Side-chain swaps in a nanobody directed at 3-hydroxyacyl-ACP dehydratase

A phenylalanine, the lone aromatic residue among the aliphatic, polar and charged side chains of a patch of β-strands, marks this site on 3-hydroxyacyl-ACP dehydratase from Actinomycetes. The binder is a 122-residue nanobody. All structures and changes in binding described here are computed, and none has been measured.

Target sequence: MIDHAGIRNIIPHRHPVLLVDAVLELSPFDRIVTVKAISGSEPCYARMAEGLGSSAFAYPKPLLIESFAQSGAVLWLESIKSRGESLNGTLIFAAARNVEFHRPVYPGDTVRHTLKIDQLVGNNAFLSGRSFVGDEPVMTVAEAIAVVRPNEGIARRA

Starting nanobody: QVQLQESGGGLVQAGGSLRLSCAASGTLSKYLFMGWYRQAPGKERELVAGILIAGYTDYADSVKGRFTISRDNAKNTVYLQMNSLKPEDTAVYYCAVLRRRRSGPRPLEQYWGQGTQVTVSS

Numbering is sequential along each chain and follows no antibody scheme. Each candidate carries swaps in the nanobody and is compared with the baseline, the best design up to that point.

The first candidate swaps Ala54 to Ile in CDR2 and Pro107 to Leu in CDR3. Ala54 grazes target Ala94, and Pro107 rests on target Asp118. The pair is predicted to stabilize the complex and becomes the baseline. Ile54 packs against target Ala94 and Ala95, while Leu107 has no lasting partner. Binder Tyr56 leaves Ala94, and binder Asp58 adds a hydrogen bond to target Asn123. Fuller coverage of the alanines may help, but neither swap is tested alone.

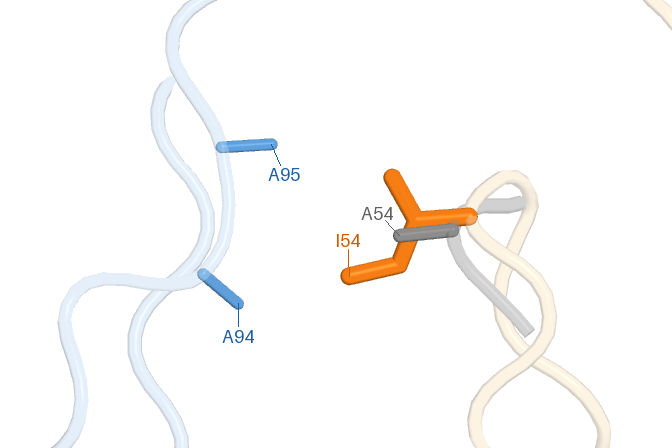
Ala54 to Ile beside target Ala94 and Ala95, with the old side chain in gray, the new one in orange and target residues in blue. These views use one predicted model apiece and draw its polar contacts as dashes; the description keeps to bonds found in a majority of the models.

The next candidate combines Ile53 to Leu, Arg106 to Trp and Leu108 to Thr. Ile53 lies against target Arg97, Arg106 has no steady contact, and Leu108 covers target Asp118, Gln119 and Phe126. The result is a large predicted loss, and the nanobody cannot be placed reliably. A short, polar threonine may cover Phe126 poorly, though the other swaps could also be responsible.

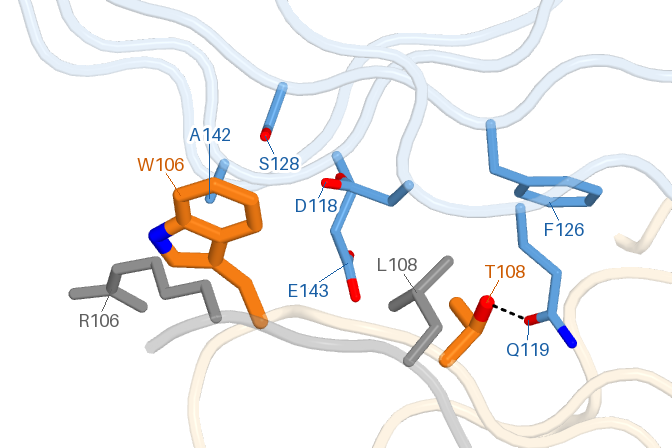
Arg106 to Trp and Leu108 to Thr near target Asp118, Gln119, Phe126 and Glu143.

Leu98 to Gly changes a CDR3 residue that sits on target Gln119 and Phe126. This candidate is predicted to bind far more weakly, with no dependable bound structure. Glycine probably leaves a gap over the aromatic ring and may also loosen the loop.

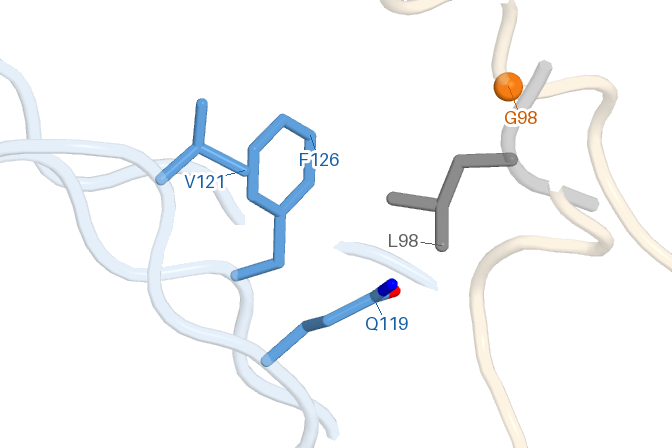
Leu98 to Gly with target Gln119, Val121 and Phe126.

Leu98 to Phe and Leu108 to Ile alter leucines that both touch target Gln119 and Phe126, with Leu108 also reaching Asp118. Predicted binding is essentially unchanged, and the baseline stays. Phe98 meets target Gln119 and Val121, and Ile108 keeps Asp118 and Gln119, but neither touches Phe126. Retained hydrophobic bulk, along with rearranged contacts around CDR2, may make up for this.

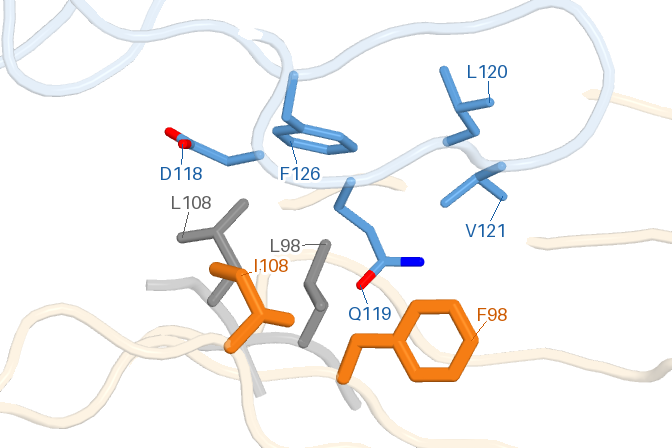
Leu98 to Phe and Leu108 to Ile with target Asp118, Gln119, Val121 and Phe126.

Leu32 to Trp in CDR1 is paired with Ile53 to Asp. Leu32 contacts target Phe126 and Glu143, and Ile53 contacts target Arg97. The candidate comes out behind in the prediction. Trp32 keeps its partners and hydrogen-bonds to Glu143, and Asp53 forms a salt bridge with Arg97, but binder Leu52 loses target Ile145 and binder Leu108 loses target Asp118. The new polar bonds, which compete with water, may not repay the disturbed packing.

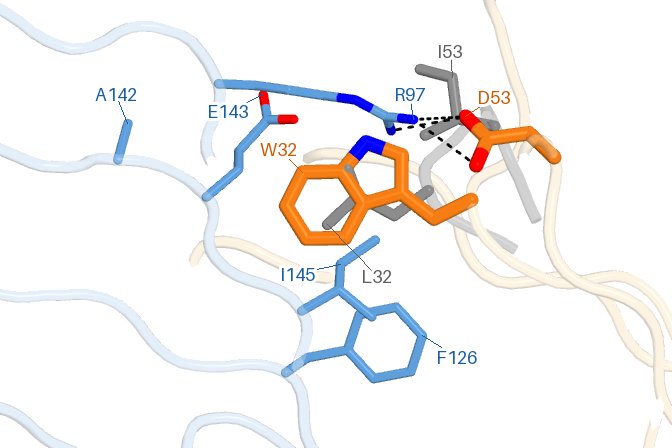
Leu32 to Trp and Ile53 to Asp with target Arg97, Phe126, Glu143 and Ile145.

Another candidate carries Ser29 to Asn, Ile54 to Leu and Arg106 to Ile. Ser29 brushes target Arg97, Ile54 covers target Ala94 and Ala95, and Arg106 has no regular partner. Together the swaps are predicted to destabilize the complex severely. No trustworthy arrangement emerges, so contacts cannot identify the cause.

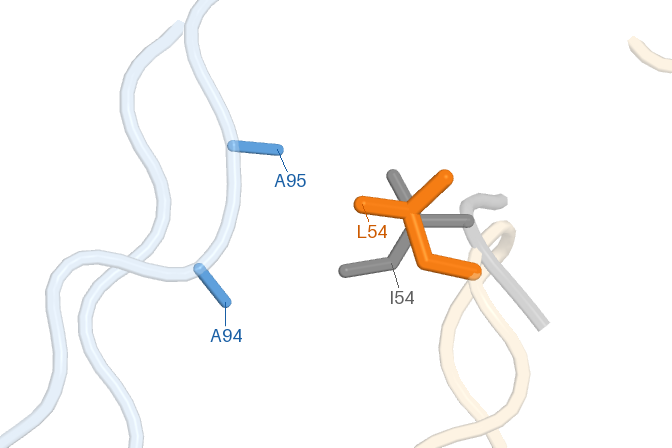
Ile54 to Leu beside target Ala94 and Ala95.

Leu52 to Asn replaces a CDR2 side chain lying against target Asn124, Phe126 and Ile145. The swap brings a predicted gain and is carried forward. Asn52 trades that packing for a hydrogen bond to Asn124. Binder Phe33 also meets Asn124, binder Tyr56 returns to target Ala94, and binder Arg100 bonds to the backbone of target Ala142. A compact amide probably suits the polar Asn124 and lets neighboring residues settle.

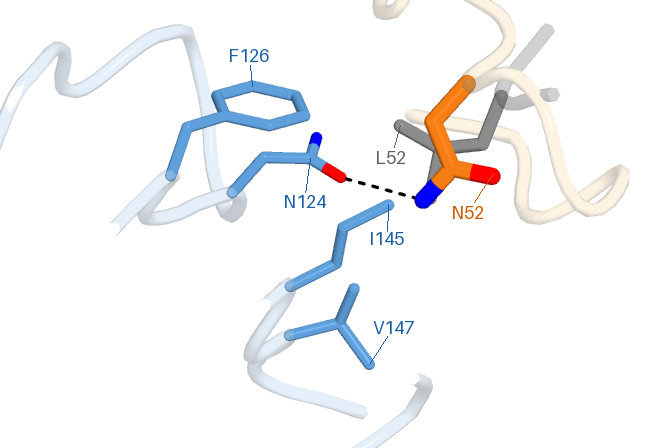
Leu52 to Asn with target Asn124, Phe126, Ile145 and Val147.

Gly55 to Asp, Tyr56 to Asp and Arg106 to Asn are made together. Of the old residues only Tyr56 steadily engages the target, at Ala94, Val147 and Arg149. This design is predicted to bind more weakly. The nanobody shifts, with Asp56 forming a salt bridge to Arg149, Asp55 finding no partner and Asn106 skimming target Asp118. The charge pair may be a poor substitute for the ring's nonpolar contacts.

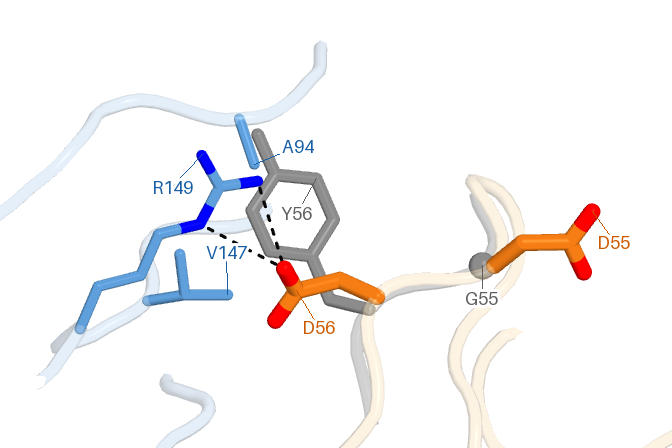
Tyr56 to Asp and Gly55 to Asp with target Ala94, Val147 and Arg149.

The following candidate takes Ile54 to Ala, Asp58 to Gln and Arg102 to Glu. Ile54 touches target Ala94 and Ala95, Asp58 lies on the target's Gly122–Asn123 loop and hydrogen-bonds to Asn123, and Arg102 makes no lasting contact. It comes out ahead in the prediction and becomes the baseline. Gln58 keeps the loop packing and the bond to the Asn123 backbone, while exchanging the Asn123 side chain for target Asn124. Ala54 retains Ala94, and Glu102 remains unengaged. Binder Tyr56 gains target Ile92, binder Leu98 gains target Val121, and binder Ser29 makes a backbone hydrogen bond with target Arg97. Glutamine's longer reach is a plausible contributor, although its effect is not isolated.

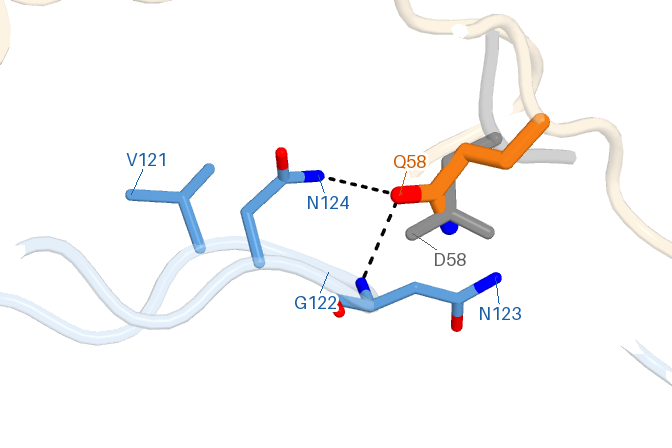
Asp58 to Gln with target Val121, Gly122, Asn123 and Asn124.

Tyr56 to Thr, Leu98 to Pro and Arg100 to Leu come next. Tyr56 covers target Ile92, Ala94 and Val147, and Leu98 covers target Gln119, Val121 and Phe126. Arg100 forms salt bridges with target Asp118 and Glu143 and bonds to the Ala142 backbone. The predicted loss is large, and the binding geometry becomes uncertain. Reduced packing, lost charge pairing and a proline-constrained backbone could each contribute.

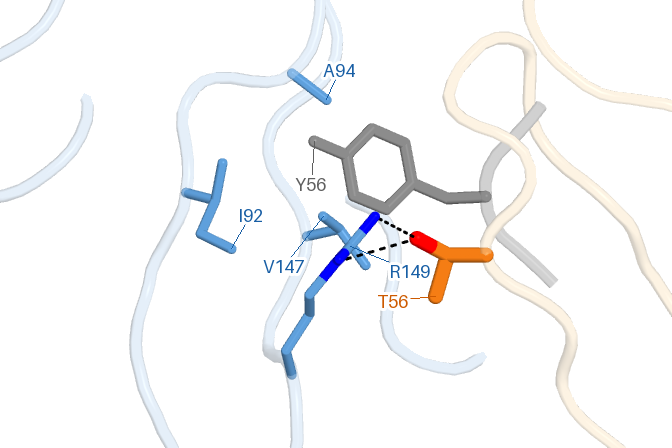
Tyr56 to Thr with target Ile92, Ala94, Val147 and Arg149.

Tyr56 to Arg, on its own, replaces the ring over target Ile92, Ala94 and Val147. The candidate falls far behind in the prediction and yields no reliable placement. Arginine probably matches this nonpolar patch poorly, and nearby target Arg149 may repel it.

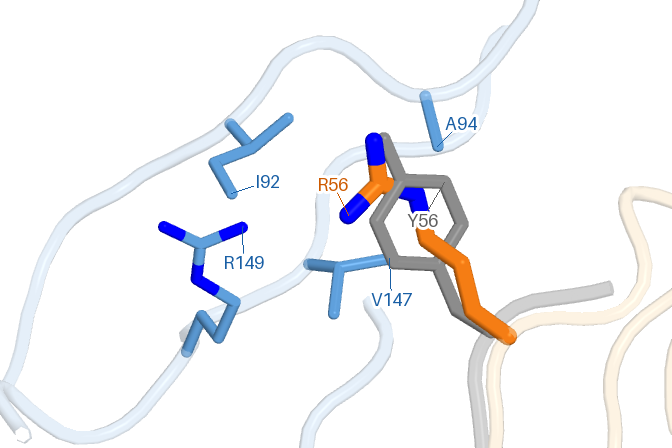
Tyr56 to Arg, laid onto the baseline pose, with target Ile92, Ala94, Val147 and Arg149.

Leu32 to Met changes a residue that now touches target Arg97, Phe126 and Glu143. The swap is predicted to destabilize the complex. Met32 keeps Phe126 and Glu143 but exchanges Arg97 for target Ile145. Branched leucine may fit this spot better than the more flexible methionine.

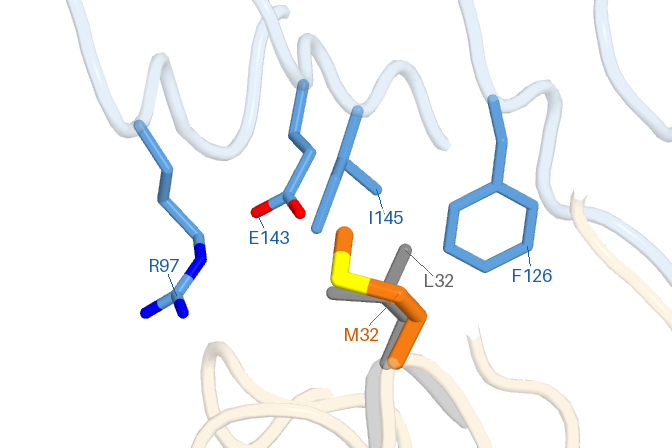
Leu32 to Met with target Arg97, Phe126, Glu143 and Ile145.

Leu32 to Tyr is then combined with Asn52 to Gln. Leu32 has those same partners, and Asn52 hydrogen-bonds to target Asn124. Much weaker binding is predicted, without a credible structure of the complex. Both replacements are larger and may crowd the surface around target Phe126, but their effects cannot be separated.

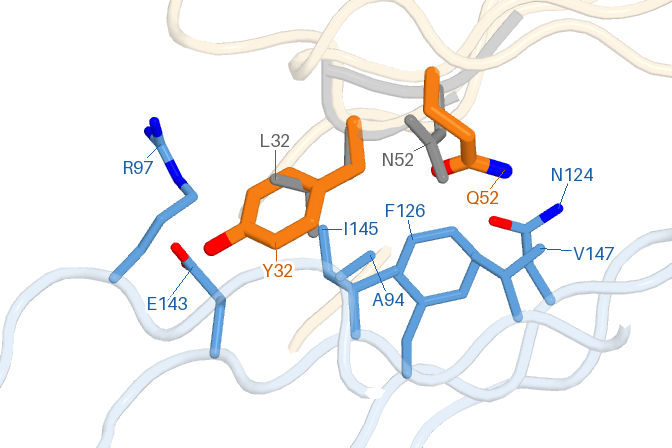
Leu32 to Tyr and Asn52 to Gln, laid onto the baseline pose, with target Arg97, Asn124, Phe126 and Glu143.

Ala54 to Phe and Tyr56 to Ile alter residues that share target Ala94, with Tyr56 also covering Ile92 and Val147. A large predicted loss follows. The nanobody moves, Phe54 meets target Ala95 and Ile145, and Ile56 only grazes target Val147 and Arg149. Binder Leu108 also loses its backbone hydrogen bond with target Gln119. Adding a ring at one position while removing it from the other may unseat CDR2.

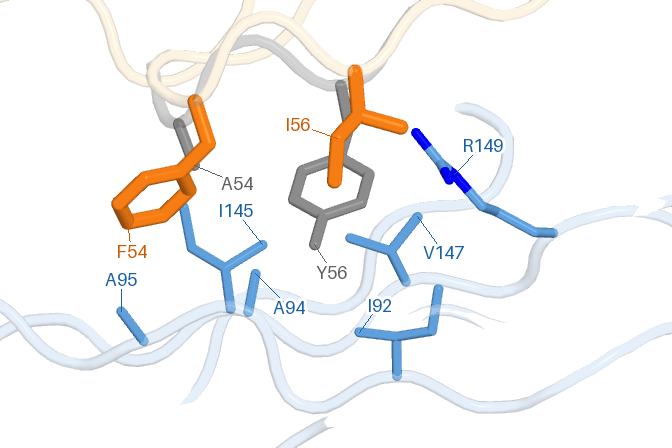
Tyr56 to Ile and Ala54 to Phe with target Ile92, Ala94, Ala95, Ile145 and Val147.

A further candidate joins Ile53 to Val, Tyr56 to Glu and Leu98 to Phe. On the target, Ile53 touches Arg97, Tyr56 touches Ile92, Ala94 and Val147, and Leu98 touches Gln119, Val121 and Phe126. The prediction puts it behind the baseline. Val53 keeps Arg97, Glu56 keeps Val147 and forms a salt bridge with target Arg149, and Phe98 retains only Val121. Binder Arg106 pairs with target Asp118 and takes over the bond to the target Ala142 backbone from binder Arg100. Again, new salt bridges seem not to offset lost packing.

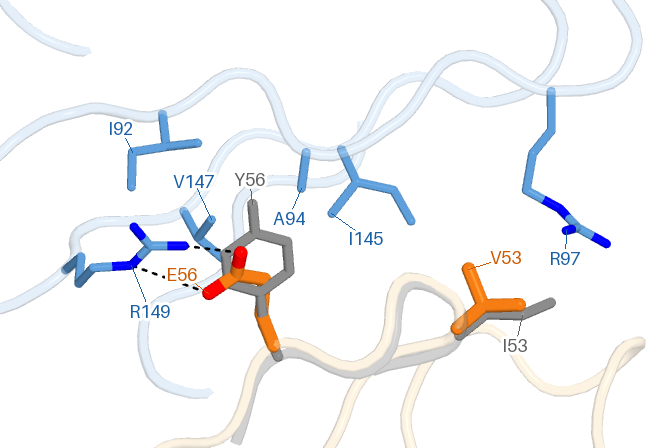
Tyr56 to Glu and Ile53 to Val with target Ile92, Ala94, Arg97, Val147 and Arg149.

The best design overall is the baseline set by the ninth candidate. It differs from the start by Leu52 to Asn, Asp58 to Gln, Arg102 to Glu and Pro107 to Leu, with position 54 back at alanine. It is predicted to bind far more tightly than the starting nanobody, and its interface is modelled with confidence.

Final nanobody: QVQLQESGGGLVQAGGSLRLSCAASGTLSKYLFMGWYRQAPGKERELVAGINIAGYTQYADSVKGRFTISRDNAKNTVYLQMNSLKPEDTAVYYCAVLRRRESGPRLLEQYWGQGTQVTVSS

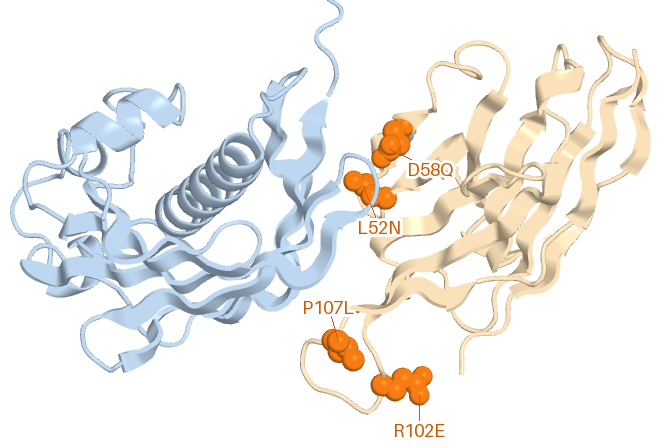
The final complex, with the target in pale blue, the nanobody in pale orange and side chains that differ from the start as orange spheres.

The predictions favor a binder that surrounds target Phe126 with hydrophobic side chains, here Leu32, Phe33, Leu98 and Leu108, and lays the ring of Tyr56 over target Ile92, Ala94 and Val147. At the target's Gly122–Asn124 segment they favor hydrogen-bonding amides, Asn52 and, less certainly, Gln58. The binder's Arg100 complements target Asp118 and Glu143, its Ile53 lies along target Arg97, and either alanine or isoleucine is accommodated at position 54. Single swaps argue against glycine at binder position 98, arginine at 56 and methionine at 32. Combined swaps suggest also avoiding aromatic rings at 32 and 54, and trading nonpolar packing for salt bridges at 53 and 56.